Scientist: The target is the archaeal addiction module toxin RelE, with this sequence: MRNYEIKPYLKEILSKLSKKDKLMYERVLNKIEEIININDIEHYKNLRYDLKNKKRVHLGHFVLVFTYNKEVDAISFVDFGHHDEVYERDK

The starting minibinder is: LKKIISYLQQLEVLTKEMIATGDEKVFEKIKKVYAKTVKQAKKEKGKIDYRLLAKYNVRLQAGLAQQDWNGFLKHAIGFKKALKKIANQ

Structure prediction before any mutation:
């Protein structure tokens, strides 16, 4: 299991999901569990073709965004939302 | 595994007290015992299936961060039971 953190912006989103959409909340936590255990973290696609080390994974029409710091082998989960909104705010 | 199980039992008792009282001093105790639980689980990670460890780490951390005491209690009990099962094998 890799060291990980959940950034404040995503913590707030998860807090709202836990109250408004328990099923999606569980799906996001399940995906986080999967990601922190995967051997080849670099296999995940970048959020944008030309973007820094931000990576994405789809949950249907929603996207979970994280960063990977190779130097310390640690993951930061940073954003979750509908793909249109996530791509728009990552400008 | 017995040390982690002991900490999880303490978390179960403290979390039930937290639900009943809302006492901020109980919250401080939960944070301290949880920190010991995480530290001990890291030391013994080779004895625990990595998927099981990730599941309960993510769920307990989320419950603590959001002060979702019913969720935190559920997962503390679940992790304790899972570790007891491993210890009895």
């Amino acid at each position: 299991m890799r060291n990980y953190e959940i950034k404040p912006y995503l913590k707030e989103i998860l807090s709202k999901l836990s109250k408004k959409d328990k099923l999606m909340y569980e799906r996001v936590l399940n995906k986080i569990e999967e990601i922190i255990n995967i051997n080849d973290i670099e296999h995940y696609k970048n959020l944008r073709y030309d973007l820094k080390n931000k990576k994405r994974v789809h949950l249907g029409h929603f996207v979970l965004v994280f960063t990977y710091n190779k130097e310390v082998d640690a993951i930061s989960f940073v954003d979750f939302g509908h793909h249109d909104e996530v791509y728009e705010r990552d400008k | 595994l017995k040390k982690i199980i002991s900490y999880l039992q303490q978390l179960e008792v403290l979390t039930k007290e937290m639900i009943a009282t809302g006492d901020e001093k109980v919250f401080e105790k939960i944070k301290k015992v949880y920190a010991k639980t995480v530290k001990q689980a890291k030391k013994e990670k080779g004895k625990i299936d990595y998927r099981l460890l990730a599941k309960y780490n993510v769920r307990l951390q989320a419950g603590l961060a959001q002060q979702d005491w019913n969720g935190f209690l559920k997962h503390a009990i679940g992790f304790k039971k899972a570790l007891k099962k491993i210890a009895n094998q």

All structures here are predicted, and effects on binding are judged from how their interfaces score, not from measurements.

What happens with V58T, in the binder's third helix?

Colleague: Predicted affinity falls. V58 sits against target Y4, L29, I32 and E33, whereas the mutant cannot be placed on the target with confidence. Threonine is about the size of valine, so the likely problem is its hydroxyl entering a mostly nonpolar patch. The starting design remains our reference, the best so far.

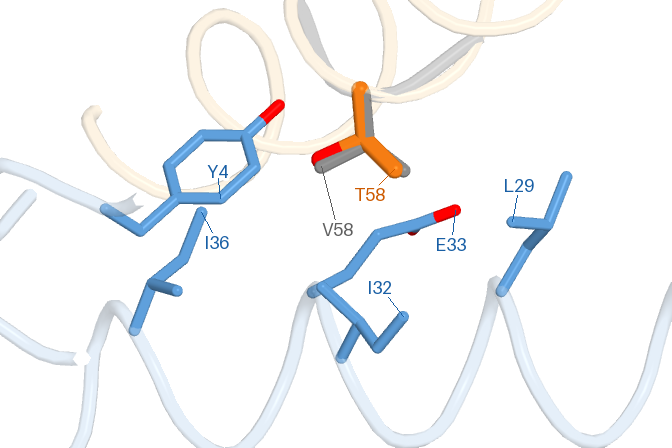
V58T overlaid on the earlier pose, with the old side chain gray, the new one orange, and target Y4, L29, I32, E33 and I36 blue. In every panel, a dashed line is a polar contact in that particular model; the text counts only contacts that most of the models share.

Scientist: And R59K, at the next binder position?

Colleague: It scores below the reference. R59 forms salt bridges with target E26 and E33, hydrogen-bonds to N30 and rests against L29. Lysine keeps the charge, yet no reliable complex emerges. Its amine probably cannot span those partners as arginine's broad guanidinium group does.

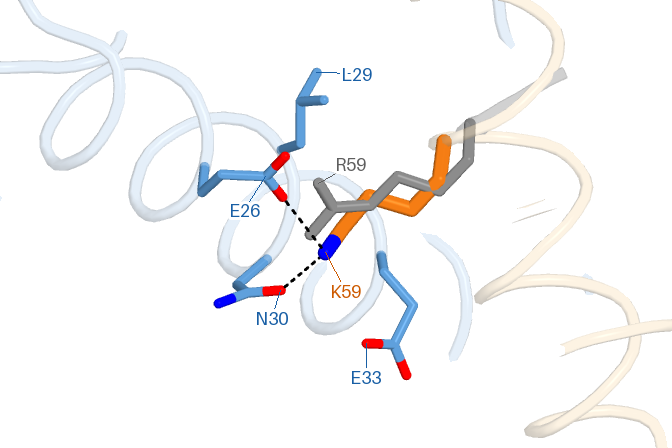
R59K beside target E26, L29, N30 and E33.

Scientist: What does Q66F do, farther along that helix?

Colleague: Predicted affinity is about the same, so the reference stands. Q66 touches target S15 and Y25, with a hydrogen bond to Y25. Phenylalanine gives up that bond but also reaches K11 and L14. Elsewhere, binder D68 gains a salt bridge to target K22, while binder R59 loses its bridge to E26. These gains and losses may cancel.

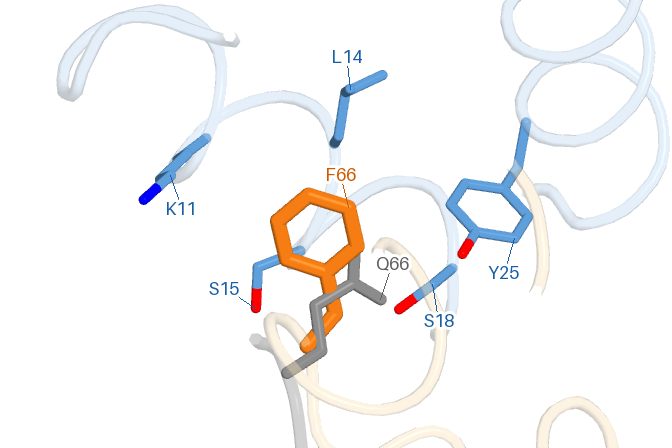
Q66F with target K11, L14, S15, S18 and Y25.

Scientist: How does A54L fare, also in the third helix?

Colleague: It is inferior by the score. A54 nestles against target M1 and I36, and with leucine the binding arrangement becomes uncertain. Those neighbours are nonpolar, so I suspect leucine has suitable chemistry but too little room.

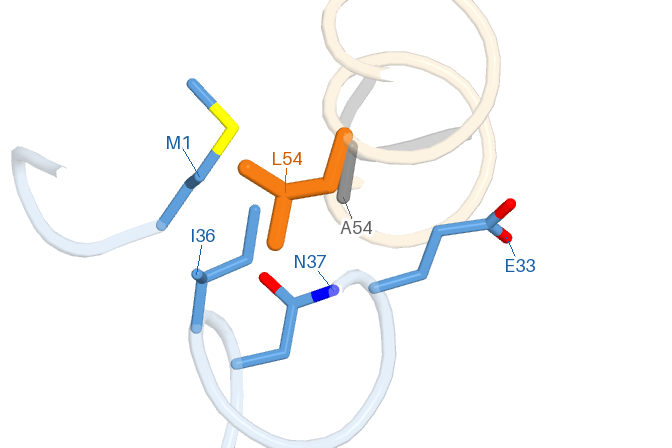
A54L superimposed on the earlier pose, near target M1, E33, I36 and N37.

Scientist: What about N57S, a turn along the helix?

Colleague: It scores level with the reference and is not kept. N57 contacts target M1 and hydrogen-bonds to Y4, while serine retains only the M1 contact. Binder Y50 and L53 now also meet M1, which may offset the missing bond.

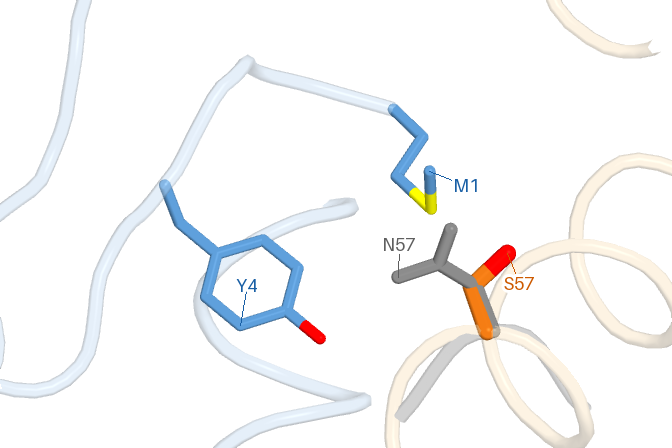
N57S next to target M1 and Y4.

Scientist: Back at binder position 54, what comes of A54Y?

Colleague: This change is predicted to weaken binding. Alanine's fit against target M1 and I36 gives way to a complex too uncertain to interpret. With both leucine and tyrosine doing poorly, the position seems to need a small side chain.

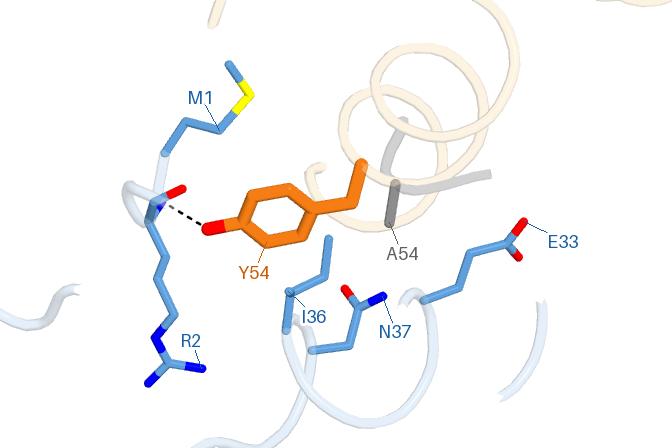
A54Y among target M1, R2, E33, I36 and N37.

Scientist: And V58Y in the binder?

Colleague: Predicted affinity decreases, and the mutant has no dependable placement. The ring is probably too large for valine's space among target Y4, L29, I32 and E33. Taken with threonine, this suggests a preference for something both compact and nonpolar.

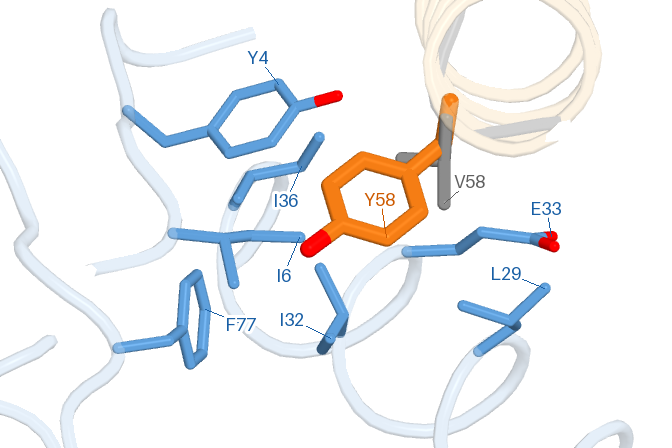
V58Y laid over the earlier pose, with target Y4, I6, L29, I32, E33, I36 and F77.

Scientist: What is the effect of K55L, in the same helix?

Colleague: The mutant scores below the reference. K55 lies against target E33, and with leucine the prediction settles on no convincing arrangement. Although lysine makes no salt bridge in the model, its positive charge may suit this acidic neighbourhood better than a plain hydrocarbon.

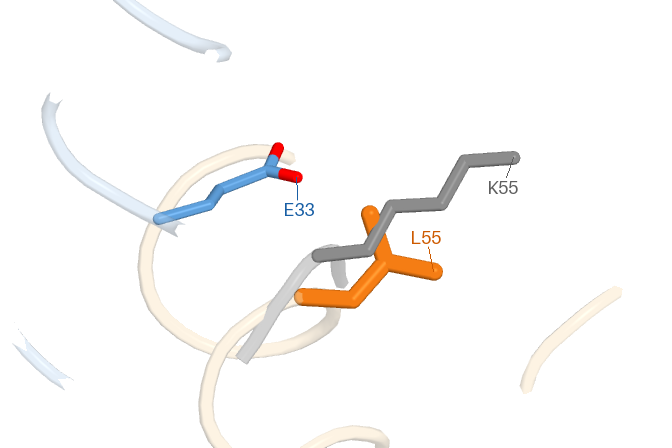
K55L alongside target E33.

Scientist: What if binder position 59 changes charge, with R59E?

Colleague: Predicted affinity falls, and the binder's position is again in doubt. Arginine's salt bridges to target E26 and E33 are unavailable to glutamate, which would probably repel both. Since lysine is also inferior, shape appears to matter here as well as charge.

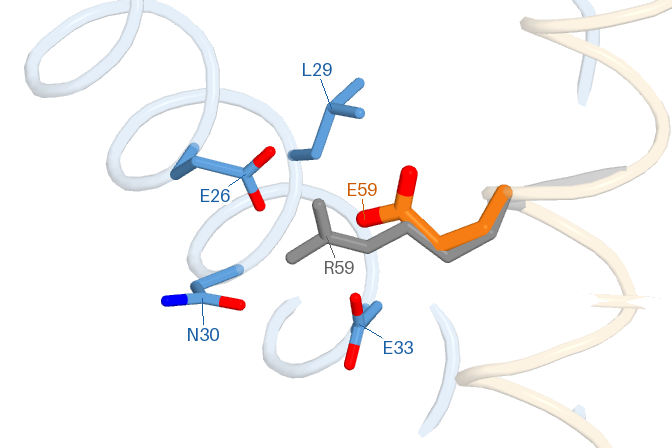
R59E mapped onto the earlier pose, facing target E26, L29, N30 and E33.

Scientist: How about Y50K, early in the third helix?

Colleague: It is superior by the score and becomes the reference. Tyrosine simply leans on target N37. K50 keeps that contact and adds a hydrogen bond to N37 through its own backbone, while binder L53 comes against target M1. Because the bond uses the backbone, the benefit may reflect how the helix sits more than the new charge.

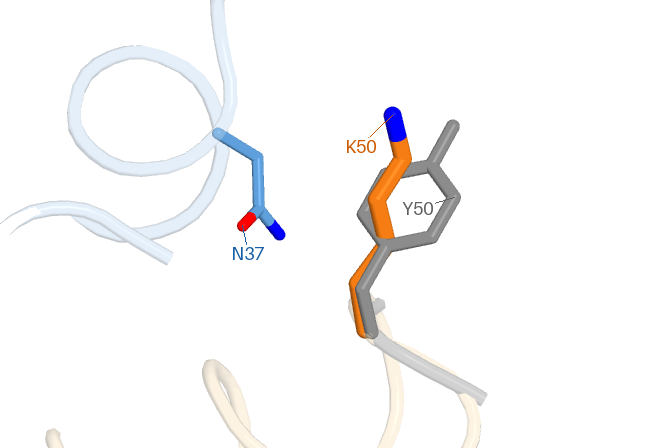
Y50K near target N37.

Scientist: With K50 in place, what does Q61Y do in that helix?

Colleague: Predicted affinity rises, and the change is carried forward. Glutamine only grazes target Y4. Tyrosine lies against Y4 and I6 and hydrogen-bonds to the backbone of I6. A broad ring with a polar tip seems well matched to this target strand, even though binder A54 loses contact with target M1.

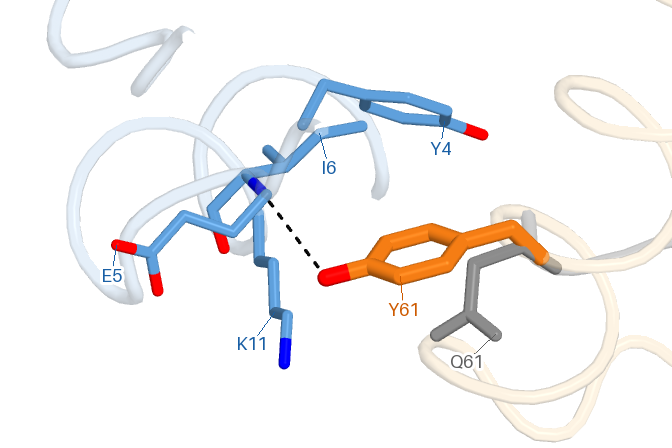
Q61Y with target Y4, E5, I6 and K11.

Scientist: What about K45E in the second helix together with R51N in the third?

Colleague: This mutant scores far above the reference and replaces it. K45 has no consistent target contact, and E45 only brushes target M1. Binder position 51 skims target N37 both before and after. Binder K42 does gain a hydrogen bond to the backbone of M1, but the contacts hardly explain so large a gain, and neither change can be credited alone.

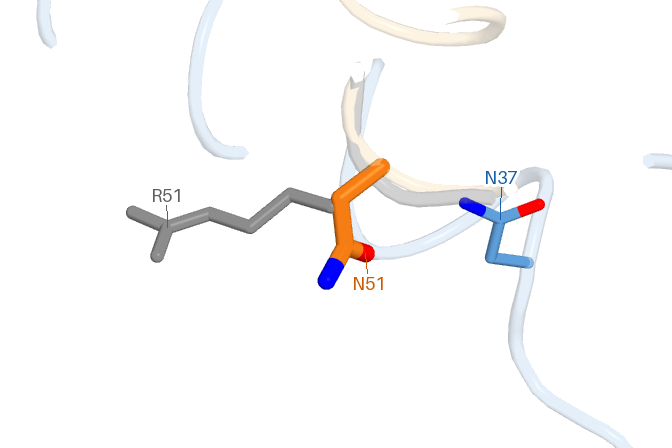
R51N beside target N37.

Scientist: On that background, how does binder Q66I do?

Colleague: It is predicted to strengthen binding, giving a new reference. Isoleucine keeps glutamine's contacts with target S15 and Y25, drops the hydrogen bond to Y25 and adds L14. Binder A54 also slips away from target E33. A branched hydrocarbon plausibly fits the surface of L14 and Y25. Phenylalanine reaches L14 with no net gain, albeit in the starting design, so shape may count too.

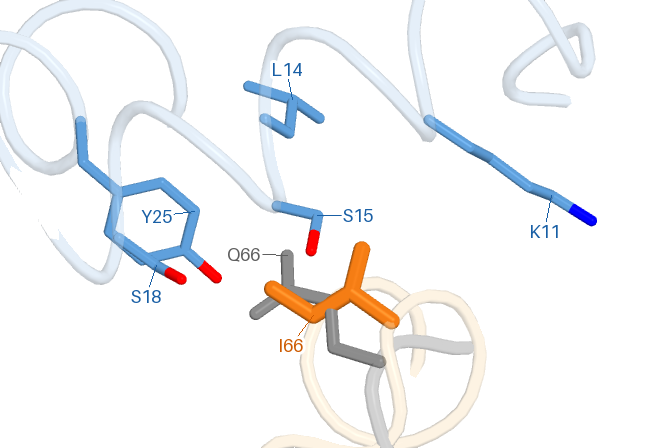
Q66I among target K11, L14, S15, S18 and Y25.

Scientist: And S6K, in the binder's first helix?

Colleague: The score is essentially unchanged, and S6 stays. Neither serine nor lysine makes lasting contact with the target, as expected for a position away from the interface.

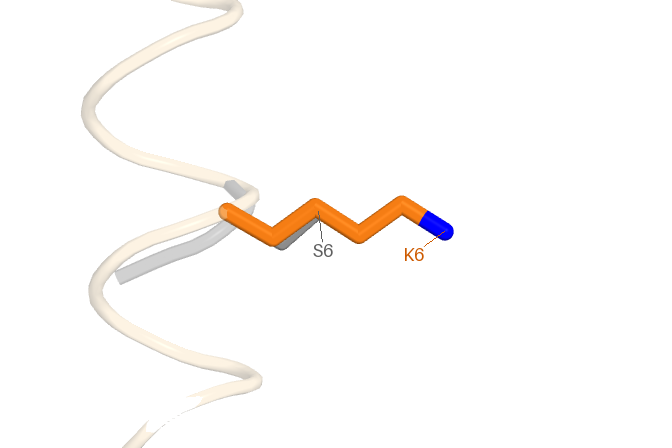
S6K, with no target residue near enough to draw.

Scientist: What happens when the binder takes N57F and I66S together?

Colleague: Predicted affinity falls sharply. F57 still touches target M1 and now bonds to Y4 through its own backbone. S66 contacts and hydrogen-bonds to target S15 but loses L14 and Y25. Binder K42 gains a bond to target N3, while binder K50 loses its bond to N37, and L53 and K55 part from target M1 and E33, respectively. Lost nonpolar packing at 66 is a plausible cause, but this mutant cannot separate the two changes.

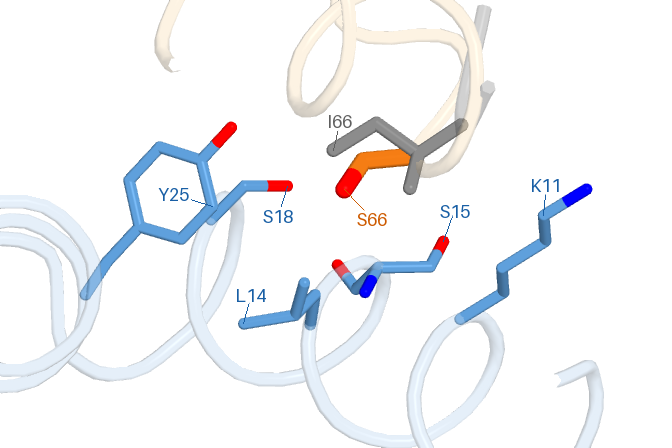
I66S with target K11, L14, S15, S18 and Y25.

Scientist: And I66K alone?

Colleague: It scores far below the reference. Lysine touches target S15 and hydrogen-bonds to Y25, but lacks isoleucine's packing against L14 and Y25. Elsewhere, binder E45 bonds to the backbone of target M1, and binder A54 regains contact with target E33 as K55 loses it. A charged group seems a poor substitute for nonpolar contact here, even when it finds a hydrogen bond.

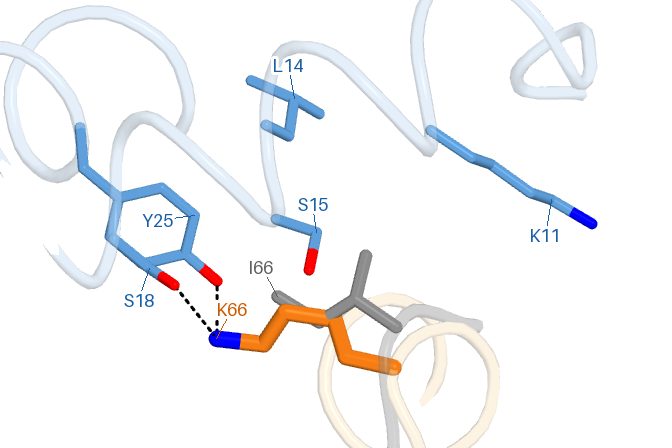
I66K near target K11, L14, S15, S18 and Y25.

Scientist: How does N57S behave in the current reference?

Colleague: Predicted affinity holds steady, so N57 stays. Serine preserves the contact with target M1 and this time bonds to Y4 through both side chain and backbone. Binder K42 adds a bond to target N3, and the backbone of binder V58 adds one to Y4. Extra hydrogen bonds in a model evidently need not improve its score.

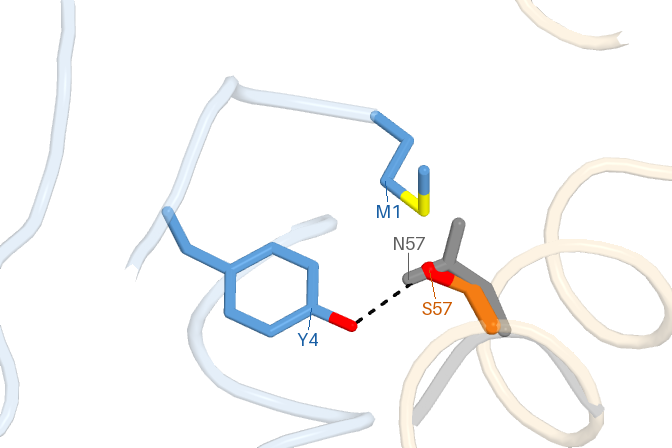
N57S alongside target M1 and Y4.

Scientist: What does Y61F do to the binder?

Colleague: It is inferior by the score. Both rings lie against target Y4, E5 and I6, but phenylalanine lacks the hydroxyl that bonds to the I6 backbone. With the other contacts preserved, this is good reason to infer that this particular hydrogen bond contributes.

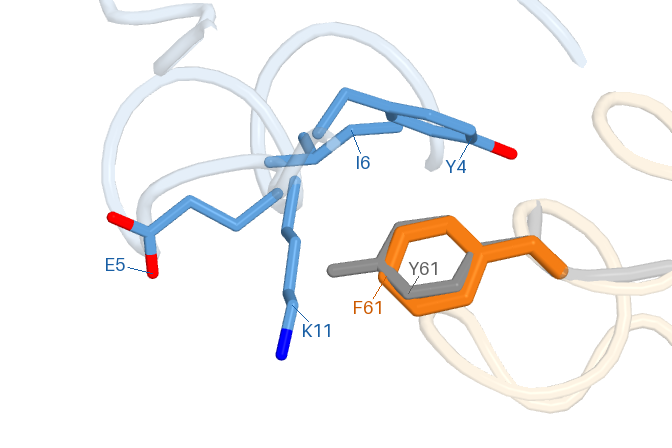
Y61F beside target Y4, E5, I6 and K11.

Scientist: And binder I66T?

Colleague: Predicted affinity decreases, so I66 is retained. Threonine still meets target L14 and S15 but no longer Y25, and a new salt bridge from binder D68 to target K22 apparently cannot compensate. Threonine is branched like isoleucine, but is probably too short and polar to cover the same patch.

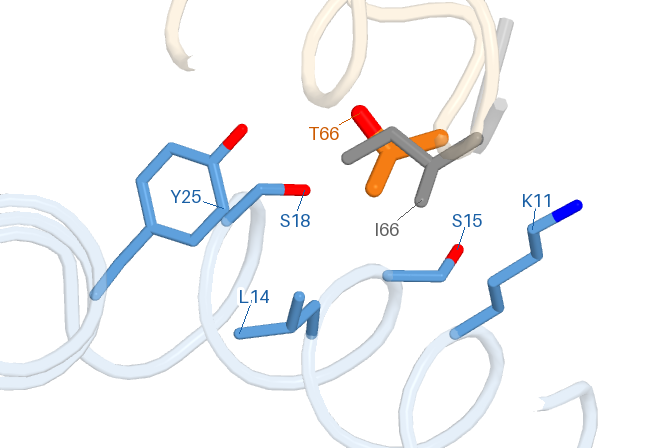
I66T facing target K11, L14, S15, S18 and Y25.

Scientist: Which design comes out best overall?

Colleague: The one carrying K45E, Y50K, R51N, Q61Y and Q66I. It scores far above the start, and its interface is predicted with confidence. Its sequence is: LKKIISYLQQLEVLTKEMIATGDEKVFEKIKKVYAKTVKQAKKEEGKIDKNLLAKYNVRLYAGLAIQDWNGFLKHAIGFKKALKKIANQ

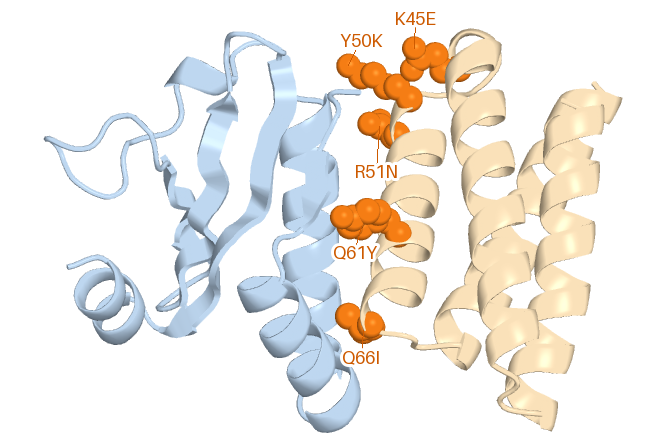
The whole final complex, with the target pale blue, the binder pale orange and side chains that differ from the start as orange spheres.

Scientist: So what does this target want from a binder?

Colleague: The predictions favor an interface carried by the binder's third helix. At its centre are a small A54 against target I36 and a compact, nonpolar V58 against target Y4, L29 and I32. Beside them, arginine at 59 pairs with target E26 and E33, and lysine at 55 lies against E33. Tyrosine at 61 covers the target strand and bonds to the I6 backbone, while isoleucine at 66 spans target L14, S15 and Y25.

They also favor lysine over tyrosine at binder position 50, and E45 with N51 as a pair, though the reason for that pair is unclear. Position 57 accepts asparagine or serine, and position 6 serine or lysine. They disfavor bulk at 54, a polar or oversized side chain at 58, leucine at 55, lysine or glutamate at 59, removing the hydroxyl at 61, and lysine or a short polar side chain at 66.